Student: The target is a WXG100 family type VII secretion target from Clostridia.

Its sequence: MSKILKVNFDAFEYTISKYQESIDLFEETLNKLNKSIDILKTSGWDSDASEEFFNTFDNKWKYNMELHIKILNHFKECIKSSQEDYKKLDELIQTTLKSLQL

The starting antibody Fv, numbered sequentially along each chain: VH: QVQLVQSGAEVKKPGSSVKVSCKASGGDFIKDELSWVRQAPGQGLEYLGYILPVISGANYNEKFKGRVTITADKSTSTAYMELSSLRSEDTAVYYCARDGGEDGSVSLGLDVWGQGTMVTVSS VL: DVVMTQSPLSLPVTLGQPASISCRSSQSLVSSLGNTYLNWFQQRPGQSPRRLIYKASNRDSGVPDRFSGSGSGTDFTLKISRVEAEDVGVYYCMQNLEFPYTFGQGTKLEIK

Predicted starting complex, target first:
């Protein structure tokens, strides 16, 4: 039935799973880096170079990573919503085909 | 500190529409993800949907799809929720809430809430 | 949609005693990498909700340490070690793994 609609529901499931895995991995990495950077901030390294490093990490790298993770989550949810719409359409087609076989 | 300030209470007739605003301050609106949640009198919380302003990406609870529209204006740091074809059962307090995490978490969490906007639908 | 079921729905507690609120989900809230997408909120009378706990067990800034969250999979618990007068209100669990995000029915905590 999915071949009549040319929709591969297994590919939707796989893609959603991979988006979630990526989100989780990026969050874990960001948490580990934040903790490591916090240790460095309290280490006594206090120079113009350290100030620039921490500013770049906090306001560029971390900021951009957090934003991209939110975008990934949004796209994952859009893919889920599309999958649900196709599932509803597929159910309607199956019901219609059964009634025609009467 | 991030604050969310919502528009004032509204009284509406059945069949009309309402548009509630949520102005964000003290944070970075582009980075924020803003959600809308409602609470009927004496009832629990019900999630309506969200917007990610950076890409103008919104997603809606299927229960309200076709009646709810969530938008954002980056220049004013304001999100909007519009609910159309109002019914008496839409009478509720409508909240906006921001996603925020501790320790680098960016999962949707609703850590900052607006004060709520009472919408009363009566004939 | 993921169904979130809280118990009890009404929780009268003697001041200074512990309280425990259960939340059960209709499916696992744990991702393949072990992150748990369960939050707890407190709503005091006449106020907006306030997040207490995120990712099942992480307490938000400014939340007293008498609040703790635990659980995994489908069964979660919010505990208050010693209930204070300011803890009166309704407590909600929320899942944010599967859209649309869903809340439990709420547990009203009252002082006996």
């Amino acid at each position: 039935m999915s071949k009549i609609l040319k929709v591969n529901f297994d590919a939707f499931e796989y893609t959603i799973s991979k988006y979630q895995e990526s989100i989780d991995l990026f969050e874990e990495t960001l948490n580990k880096l934040n903790k490591s950077i916090d240790i460095l901030k309290t280490s006594g390294w206090d120079s113009d170079a350290s100030e620039e490093f921490f500013n770049t990490f906090d306001n560029k790298w971390k900021y951009n990573m957090e934003l991209h993770i939110k975008i990934l989550n949004h796209f994952k949810e859009c893919i889920k919503s599309s999958q649900e719409d196709y599932k509803k359409l597929d159910e309607l087609i199956q019901t219609t085909l059964k009634s025609l076989q009467l | 500190q991030v604050q969310l300030v919502q528009s004032g209470a509204e009284v509406k007739k059945p069949g009309s529409s309402v548009k509630v605003s949520c102005k964000a301050s003290g944070g970075d609106f582009i980075k924020d993800e803003l959600s809308w949640v409602r609470q009927a009198p004496g009832q629990g919380l019900e999630y309506l949907g969200y917007i990610l302003p950076v890409i103008s990406g919104a997603n809606y609870n299927e229960k309200f799809k076709g009646r709810v529209t969530i938008t954002a204006d980056k220049s004013t740091s304001t999100a909007y929720m519009e609910l159309s074809s109002l019914r008496s059962e839409d009478t509720a307090v409508y909240y906006c809430a921001r996603d925020g995490g501790e320790d680098g978490s960016v999962s949707l969490g609703l850590d900052v809430w607006g004060q709520g906007t009472m919408v009363t639908v009566s004939s | 949609d993921v169904v979130m079921t809280q118990s009890p729905l009404s929780l009268p507690v003697t001041l200074g005693q512990p309280a425990s609120i259960s939340c059960r989900s209709s499916q696992s809230l744990v991702s393949s990498l072990g992150n748990t997408y369960l939050n707890w909120f407190q709503q005091r009378p006449g106020q907006s909700p306030r997040r207490l706990i995120y990712k099942a067990s992480n307490r938000d800034s400014g939340v007293p340490d008498r609040f703790s969250g635990s659980g995994s999979g489908t069964d979660f618990t919010l505990k208050i070690s010693r209930v204070e007068a300011e803890d009166v209100g309704v407590y909600y669990c929320m899942q944010n793994l599967e859209f649309p995000y869903t809340f439990g029915q709420g547990t009203k905590l009252e002082i006996k």

Tutor: Every structure and binding outcome here is computed rather than measured.

Student: Light L33 rests against target E21, D24 and L25. Would light L33F outcompete the starting design?

Tutor: No, it is predicted to lose by a wide margin. The variant has no reliable pose, so I can only infer that the rigid ring is too bulky for this spot. The start remains our working design.

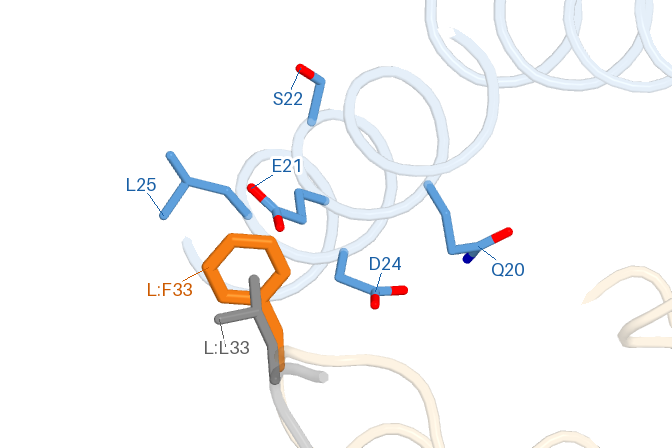
Light L33F overlaid on the earlier pose, with the old side chain gray, the new one orange, and target Q20, E21, D24 and L25 blue. Each close-up shows one of several predicted models, with close polar atoms joined by dashes; some don't hold up in repeat predictions, and the text doesn't count them.

Student: Heavy I55 contacts target I71 and H74, and heavy V106 lies against target E27, E66, I69 and K70. If I introduce heavy I55M+V106H, does binding go down?

Tutor: Yes, predicted binding drops, and the new contacts are uncertain. Both sites may prefer compact, branched hydrophobic residues, but either mutation could be responsible.

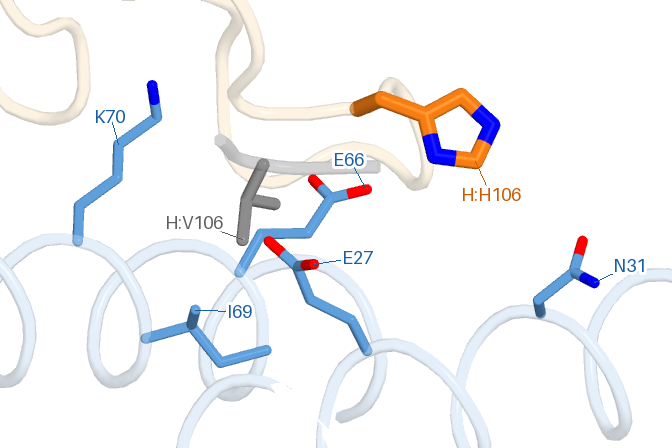
Heavy V106H overlaid on the earlier pose, near target E27, E66, I69 and K70.

Student: Light Y37 hydrogen-bonds to target Q20 and D24. Is light Y37V a gain or a loss?

Tutor: A predicted loss, with no dependable pose to explain it. Valine is much shorter, so the missing ring could matter as much as the missing hydroxyl.

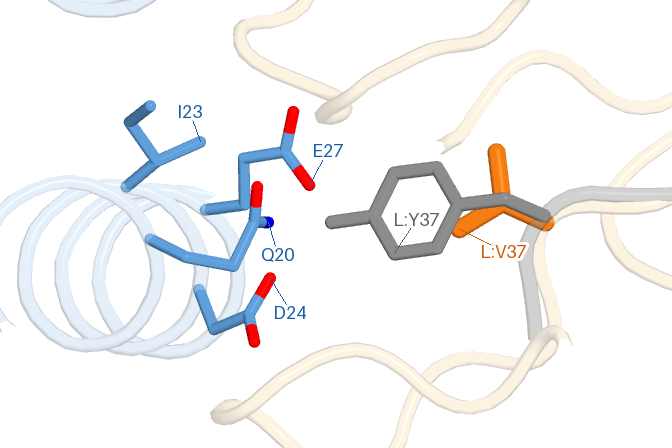
Light Y37V overlaid on the earlier pose, near target Q20, D24 and E27.

Student: Light K55 forms a salt bridge with target E27, near light L33's patch on target E21, D24 and L25. Would light L33N+K55R outcompete the working design?

Tutor: Plausibly not; they are modelled as evenly matched. Arginine keeps the bridge, while asparagine touches target D24 and hydrogen-bonds to target E27. Light S32 replaces light S31 in bonding to target D24, and light Y37 loses both its bonds. The gains and losses may cancel, and neither mutation is kept.

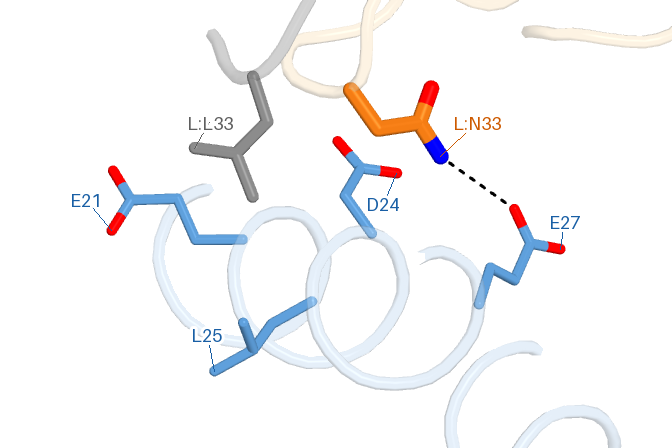
Light L33N with target E21, D24, L25 and E27.

Student: Heavy S107, in CDR-H3, makes a backbone hydrogen bond to target E27. If I introduce heavy S107R, does binding go down?

Tutor: No, predicted binding goes up. Arginine forms a salt bridge with target E27, which probably outweighs its closeness to the positive target K76. The bonds of light S31, S32 and Y37 shift as in the previous round, so the tyrosine's original bonds look dispensable. Heavy S107R joins the working design.

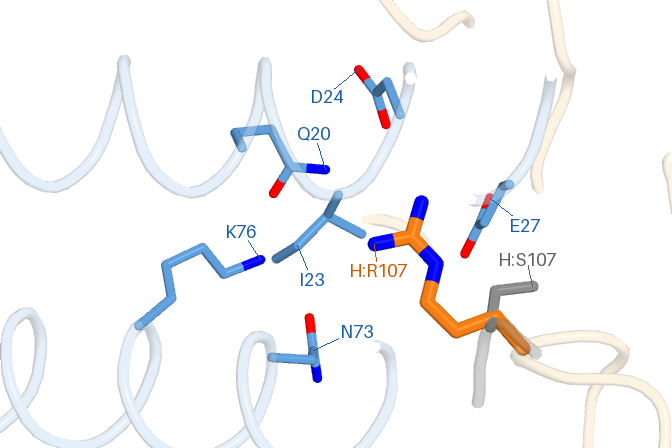
Heavy S107R with target D24, E27, N73 and K76.

Student: Take heavy I55 again, on target I71 and H74, and heavy V106, on target E27, E66, I69 and K70. Is heavy I55H+V106W a gain or a loss?

Tutor: A large predicted loss, and the complex cannot be placed with confidence. Histidine may be too polar beside target I71, or tryptophan too big for valine's space.

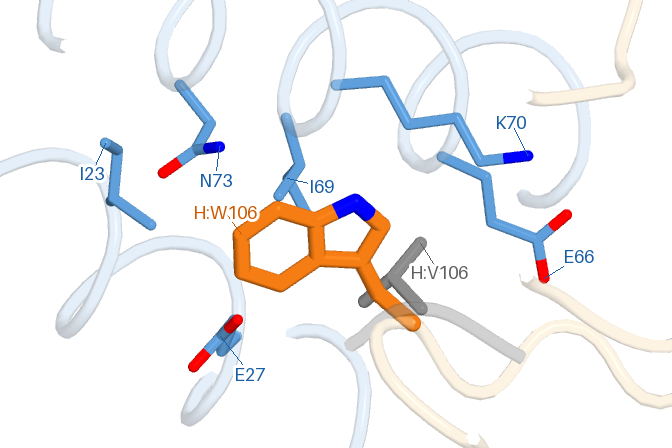
Heavy V106W with target E27, E66, I69 and K70.

Student: Heavy K31 lies along target Y63, E66 and L67, with a salt bridge to that glutamate and a backbone hydrogen bond to target K70. Heavy A58 grazes target H74. Would heavy K31W+A58N outcompete the working design?

Tutor: No, it is expected to fall far behind. No trustworthy pose emerges. Removing a well-connected lysine and its charge seems the likelier cause, though the pair does not isolate it.

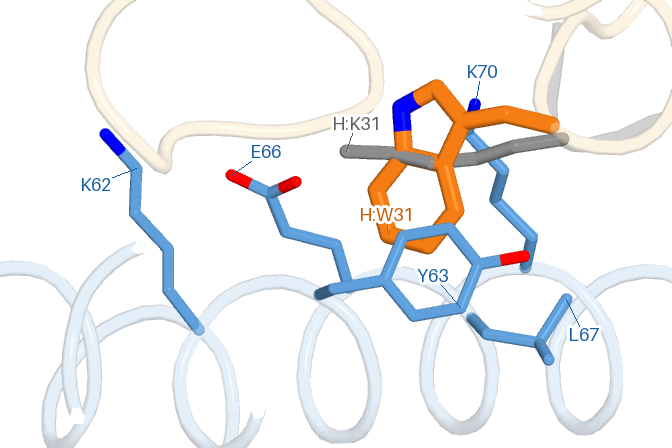
Heavy K31W with target Y63, E66, L67 and K70.

Student: Heavy L52, in CDR-H2, sits against target K70 and I71, and heavy V106 still meets target E27, E66, I69 and K70. Does heavy L52F+V106L lower binding?

Tutor: Yes, predicted binding drops sharply, leaving the pose uncertain. Both replacements are hydrophobic but larger, which suggests that fit matters at one or both sites.

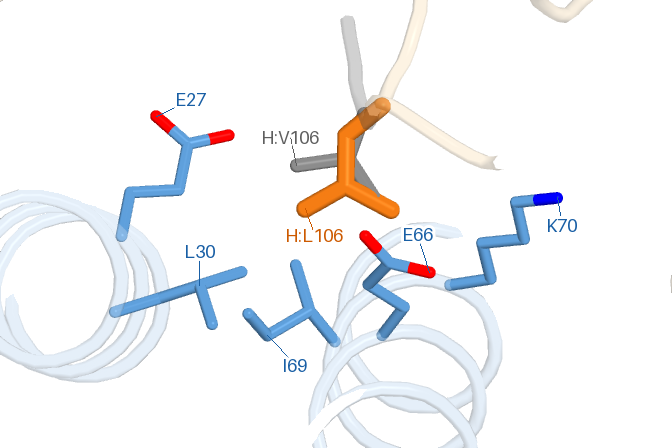
Heavy V106L with target E27, L30, E66, I69 and K70.

Student: Heavy V54 touches target L67 and I71, and light E98 forms a salt bridge with target K80. Is heavy V54L + light E98D a gain or a loss?

Tutor: Seemingly a loss, as modelled. Aspartate keeps the bridge, but leucine contacts only target L67. Losing the packing on target I71 may be the cost, although the shorter acid could also contribute.

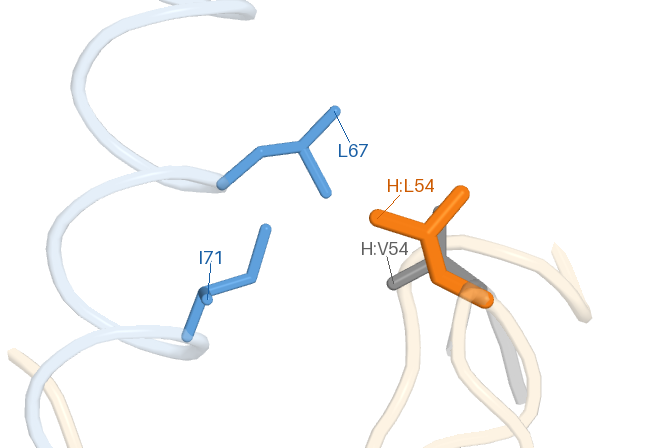
Heavy V54L with target L67 and I71.

Student: Would heavy L52Y alone, replacing the leucine on target K70 and I71, outcompete the working design?

Tutor: No, it is predicted to lose heavily. There are no reliable new contacts to inspect, but this time the loss belongs to one position. An aromatic ring probably does not fit, which could also explain the phenylalanine result.

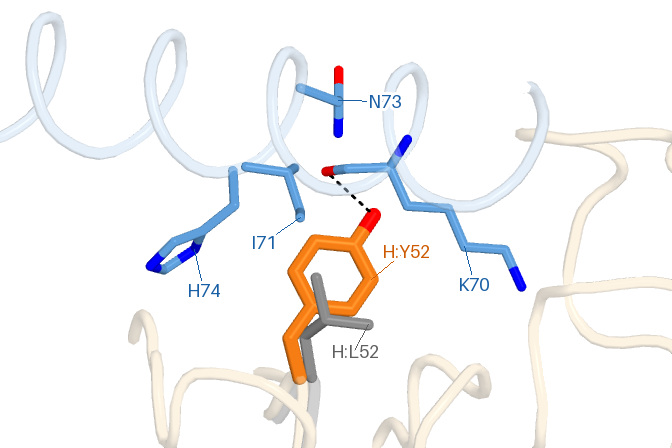
Heavy L52Y with target K70, I71, N73 and H74.

Student: Light S31 now only brushes target D24. If I change it along with that same leucine, as heavy L52R + light S31H, does binding go down?

Tutor: Yes, computed binding falls steeply, with no convincing pose. Arginine would bring a long, positive side chain to a hydrophobic contact beside target K70. That is a plausible cause, but histidine may share the blame.

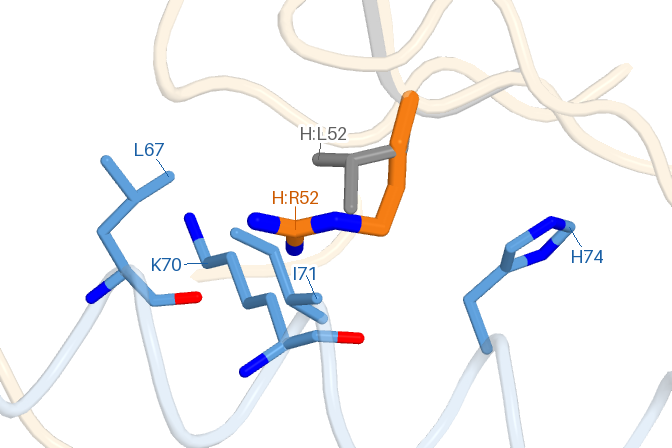
Heavy L52R overlaid on the earlier pose, near target L67, K70, I71 and H74.

Student: Heavy G101 has no consistent target contact, and light S31 has just that faint one with target D24. Is heavy G101N + light S31N a gain or a loss?

Tutor: A predicted gain. Heavy N101 hydrogen-bonds to target K70, and light N31 both touches and hydrogen-bonds to target D24. Elsewhere in CDR-H3, heavy D103 gains a backbone bond to target N34, and heavy S105 bonds to target N31. The amides seem to reach polar partners that the smaller residues could not. Their shares are unknown, and both are carried forward.

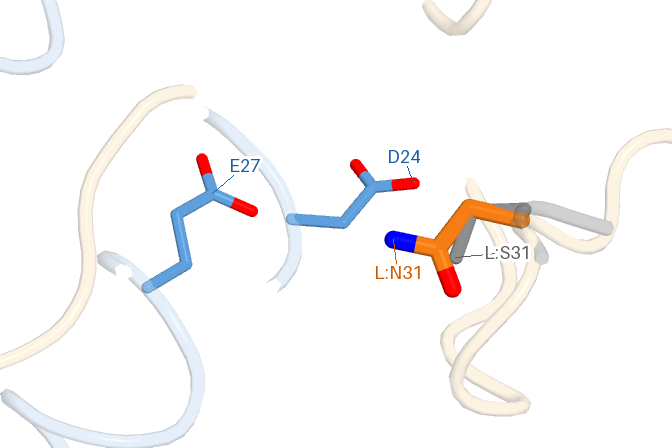
Light S31N with target D24 and E27.

Student: Heavy S105 now has that bond to target N31, next to heavy V106 on target E27, E66, I69 and K70. Would heavy S105I+V106Q outcompete the working design?

Tutor: No, the prediction is that it would lose. Isoleucine has no hydroxyl and hardly reaches target N31, while glutamine keeps valine's contacts except target K70. Either missing interaction could account for it.

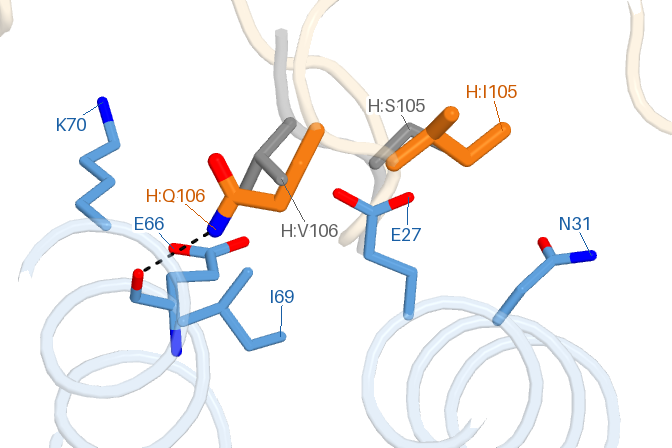
Heavy S105I+V106Q with target E27, N31, E66, I69 and K70.

Student: Light N35, in CDR-L1, now just skims target E28. If I introduce light N35S, does binding go down?

Tutor: No, predicted binding holds steady. Serine makes no lasting target contact, so the asparagine was probably contributing little. The working design keeps light N35.

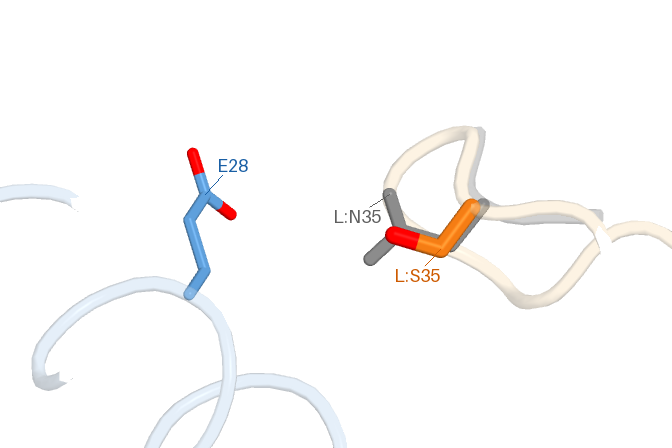
Light N35S with target E28.

Student: Heavy A58 is marginally in contact with target H74, and light F99, in CDR-L3, leans on target E77. Is heavy A58K + light F99K a gain or a loss?

Tutor: Seemingly a gain, by prediction. Heavy K58 still only grazes target H74, while light K99 stays on target E77 and adds a backbone hydrogen bond to target K80. Heavy N59 and E62 gain packing on target E77 and E84, respectively. Heavy R107 is no longer close to target K76, though light S32 loses its bond to target D24. Positive charge may suit this acidic stretch, but neither lysine shows a salt bridge or can be credited alone. Both enter the working design.

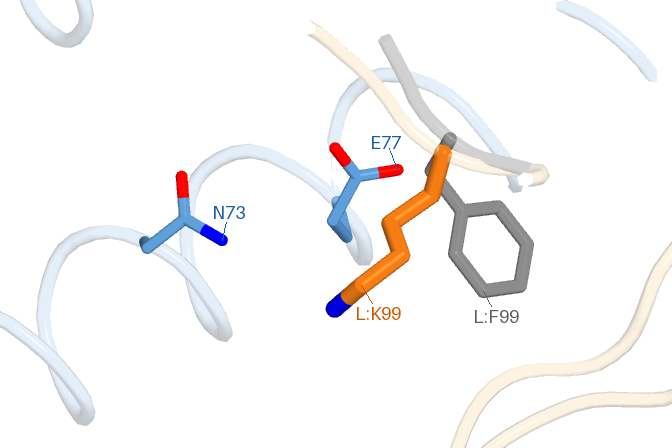
Light F99K with target N73 and E77.

Student: Heavy N59 touches target E77 and hydrogen-bonds to its backbone, and heavy I55 remains on target I71 and H74. Would heavy I55W+N59S outcompete the working design?

Tutor: No, it is predicted to be far weaker. Tryptophan lies on target F75 instead of isoleucine's partners, serine scarcely reaches target E77, and heavy R107 is near target K76 again. CDR-H2 probably loses its close fit, through too much bulk at one site, too little reach at the other, or both.

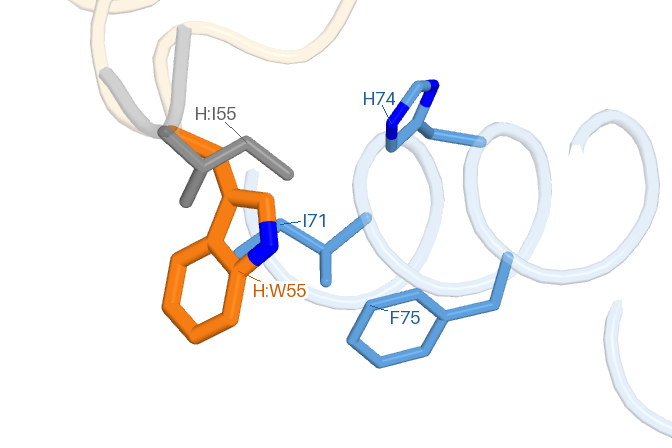
Heavy I55W with target I71, H74 and F75.

Student: Heavy G104 makes a backbone hydrogen bond to target E66, and light K99 contacts target E77 and K80. Does heavy G104S + light K99T lower binding?

Tutor: Yes, modelled binding drops. Serine touches target K62 but lacks glycine's bond. Threonine stays on target E77 and hydrogen-bonds to it, but gives up target K80. Heavy V106 regains target K70, while heavy V54 loses packing on target I71, heavy E62 loses packing on target E84, and heavy D103 loses a bond to target N34. Glycine may permit a loop shape that serine disturbs, though removing the lysine could matter too.

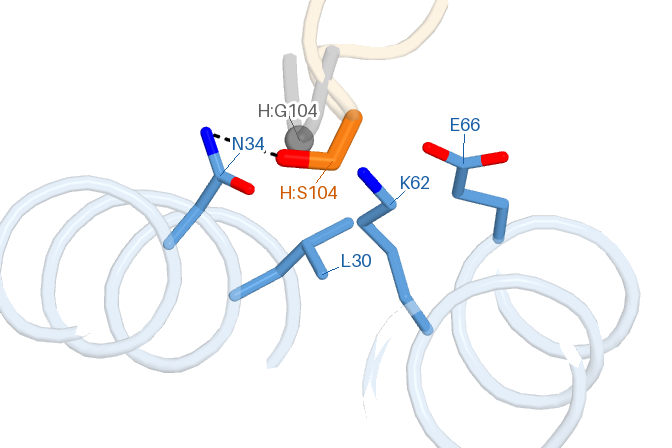
Heavy G104S with target L30, N34, K62 and E66.

Student: Which design comes out best overall?

Tutor: The one carrying heavy A58K+G101N+S107R and light S31N+F99K. It is predicted to bind far better than the start, and its interface is modelled with confidence.

Its sequence: VH: QVQLVQSGAEVKKPGSSVKVSCKASGGDFIKDELSWVRQAPGQGLEYLGYILPVISGKNYNEKFKGRVTITADKSTSTAYMELSSLRSEDTAVYYCARDGNEDGSVRLGLDVWGQGTMVTVSS VL: DVVMTQSPLSLPVTLGQPASISCRSSQSLVNSLGNTYLNWFQQRPGQSPRRLIYKASNRDSGVPDRFSGSGSGTDFTLKISRVEAEDVGVYYCMQNLEKPYTFGQGTKLEIK

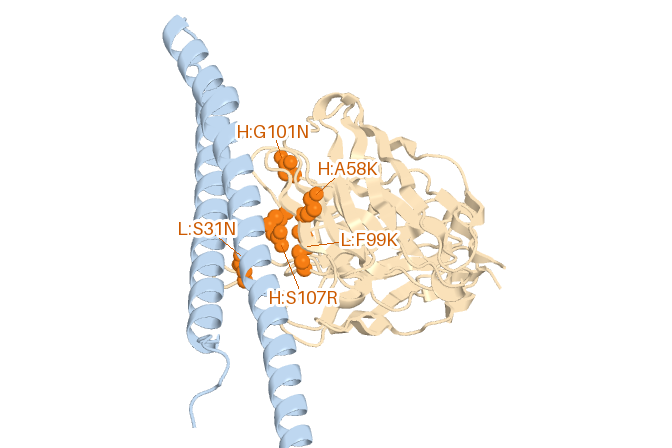
The whole final complex, with the target pale blue, the binder pale orange and the side chains that differ from the start as orange spheres.

Student: What does this target want from a binder?

Tutor: The predictions favor modest aliphatic side chains against its helices: heavy L52, V54 and I55 over target L67, K70, I71 and H74, and heavy V106 beside target I69. Heavy Y50 and D28 add hydrogen bonds to target H74 and Y63, respectively, though neither is varied here.

Around that core, they favor positive residues facing acids: heavy K31 at target E66, heavy R107 at target E27, and light K99 at target E77, the last introduced together with heavy K58. Small polar side chains supply hydrogen bonds, from heavy N101 to target K70, heavy S105 to target N31, heavy N59 to target E77, and light N31 to target D24.

They argue against aromatic rings at heavy L52 and light L33, and against shrinking light Y37 to valine. Larger or more polar replacements for heavy V54, I55 and V106 also look risky, as does replacing heavy K31 or G104, although that evidence comes only from paired mutations.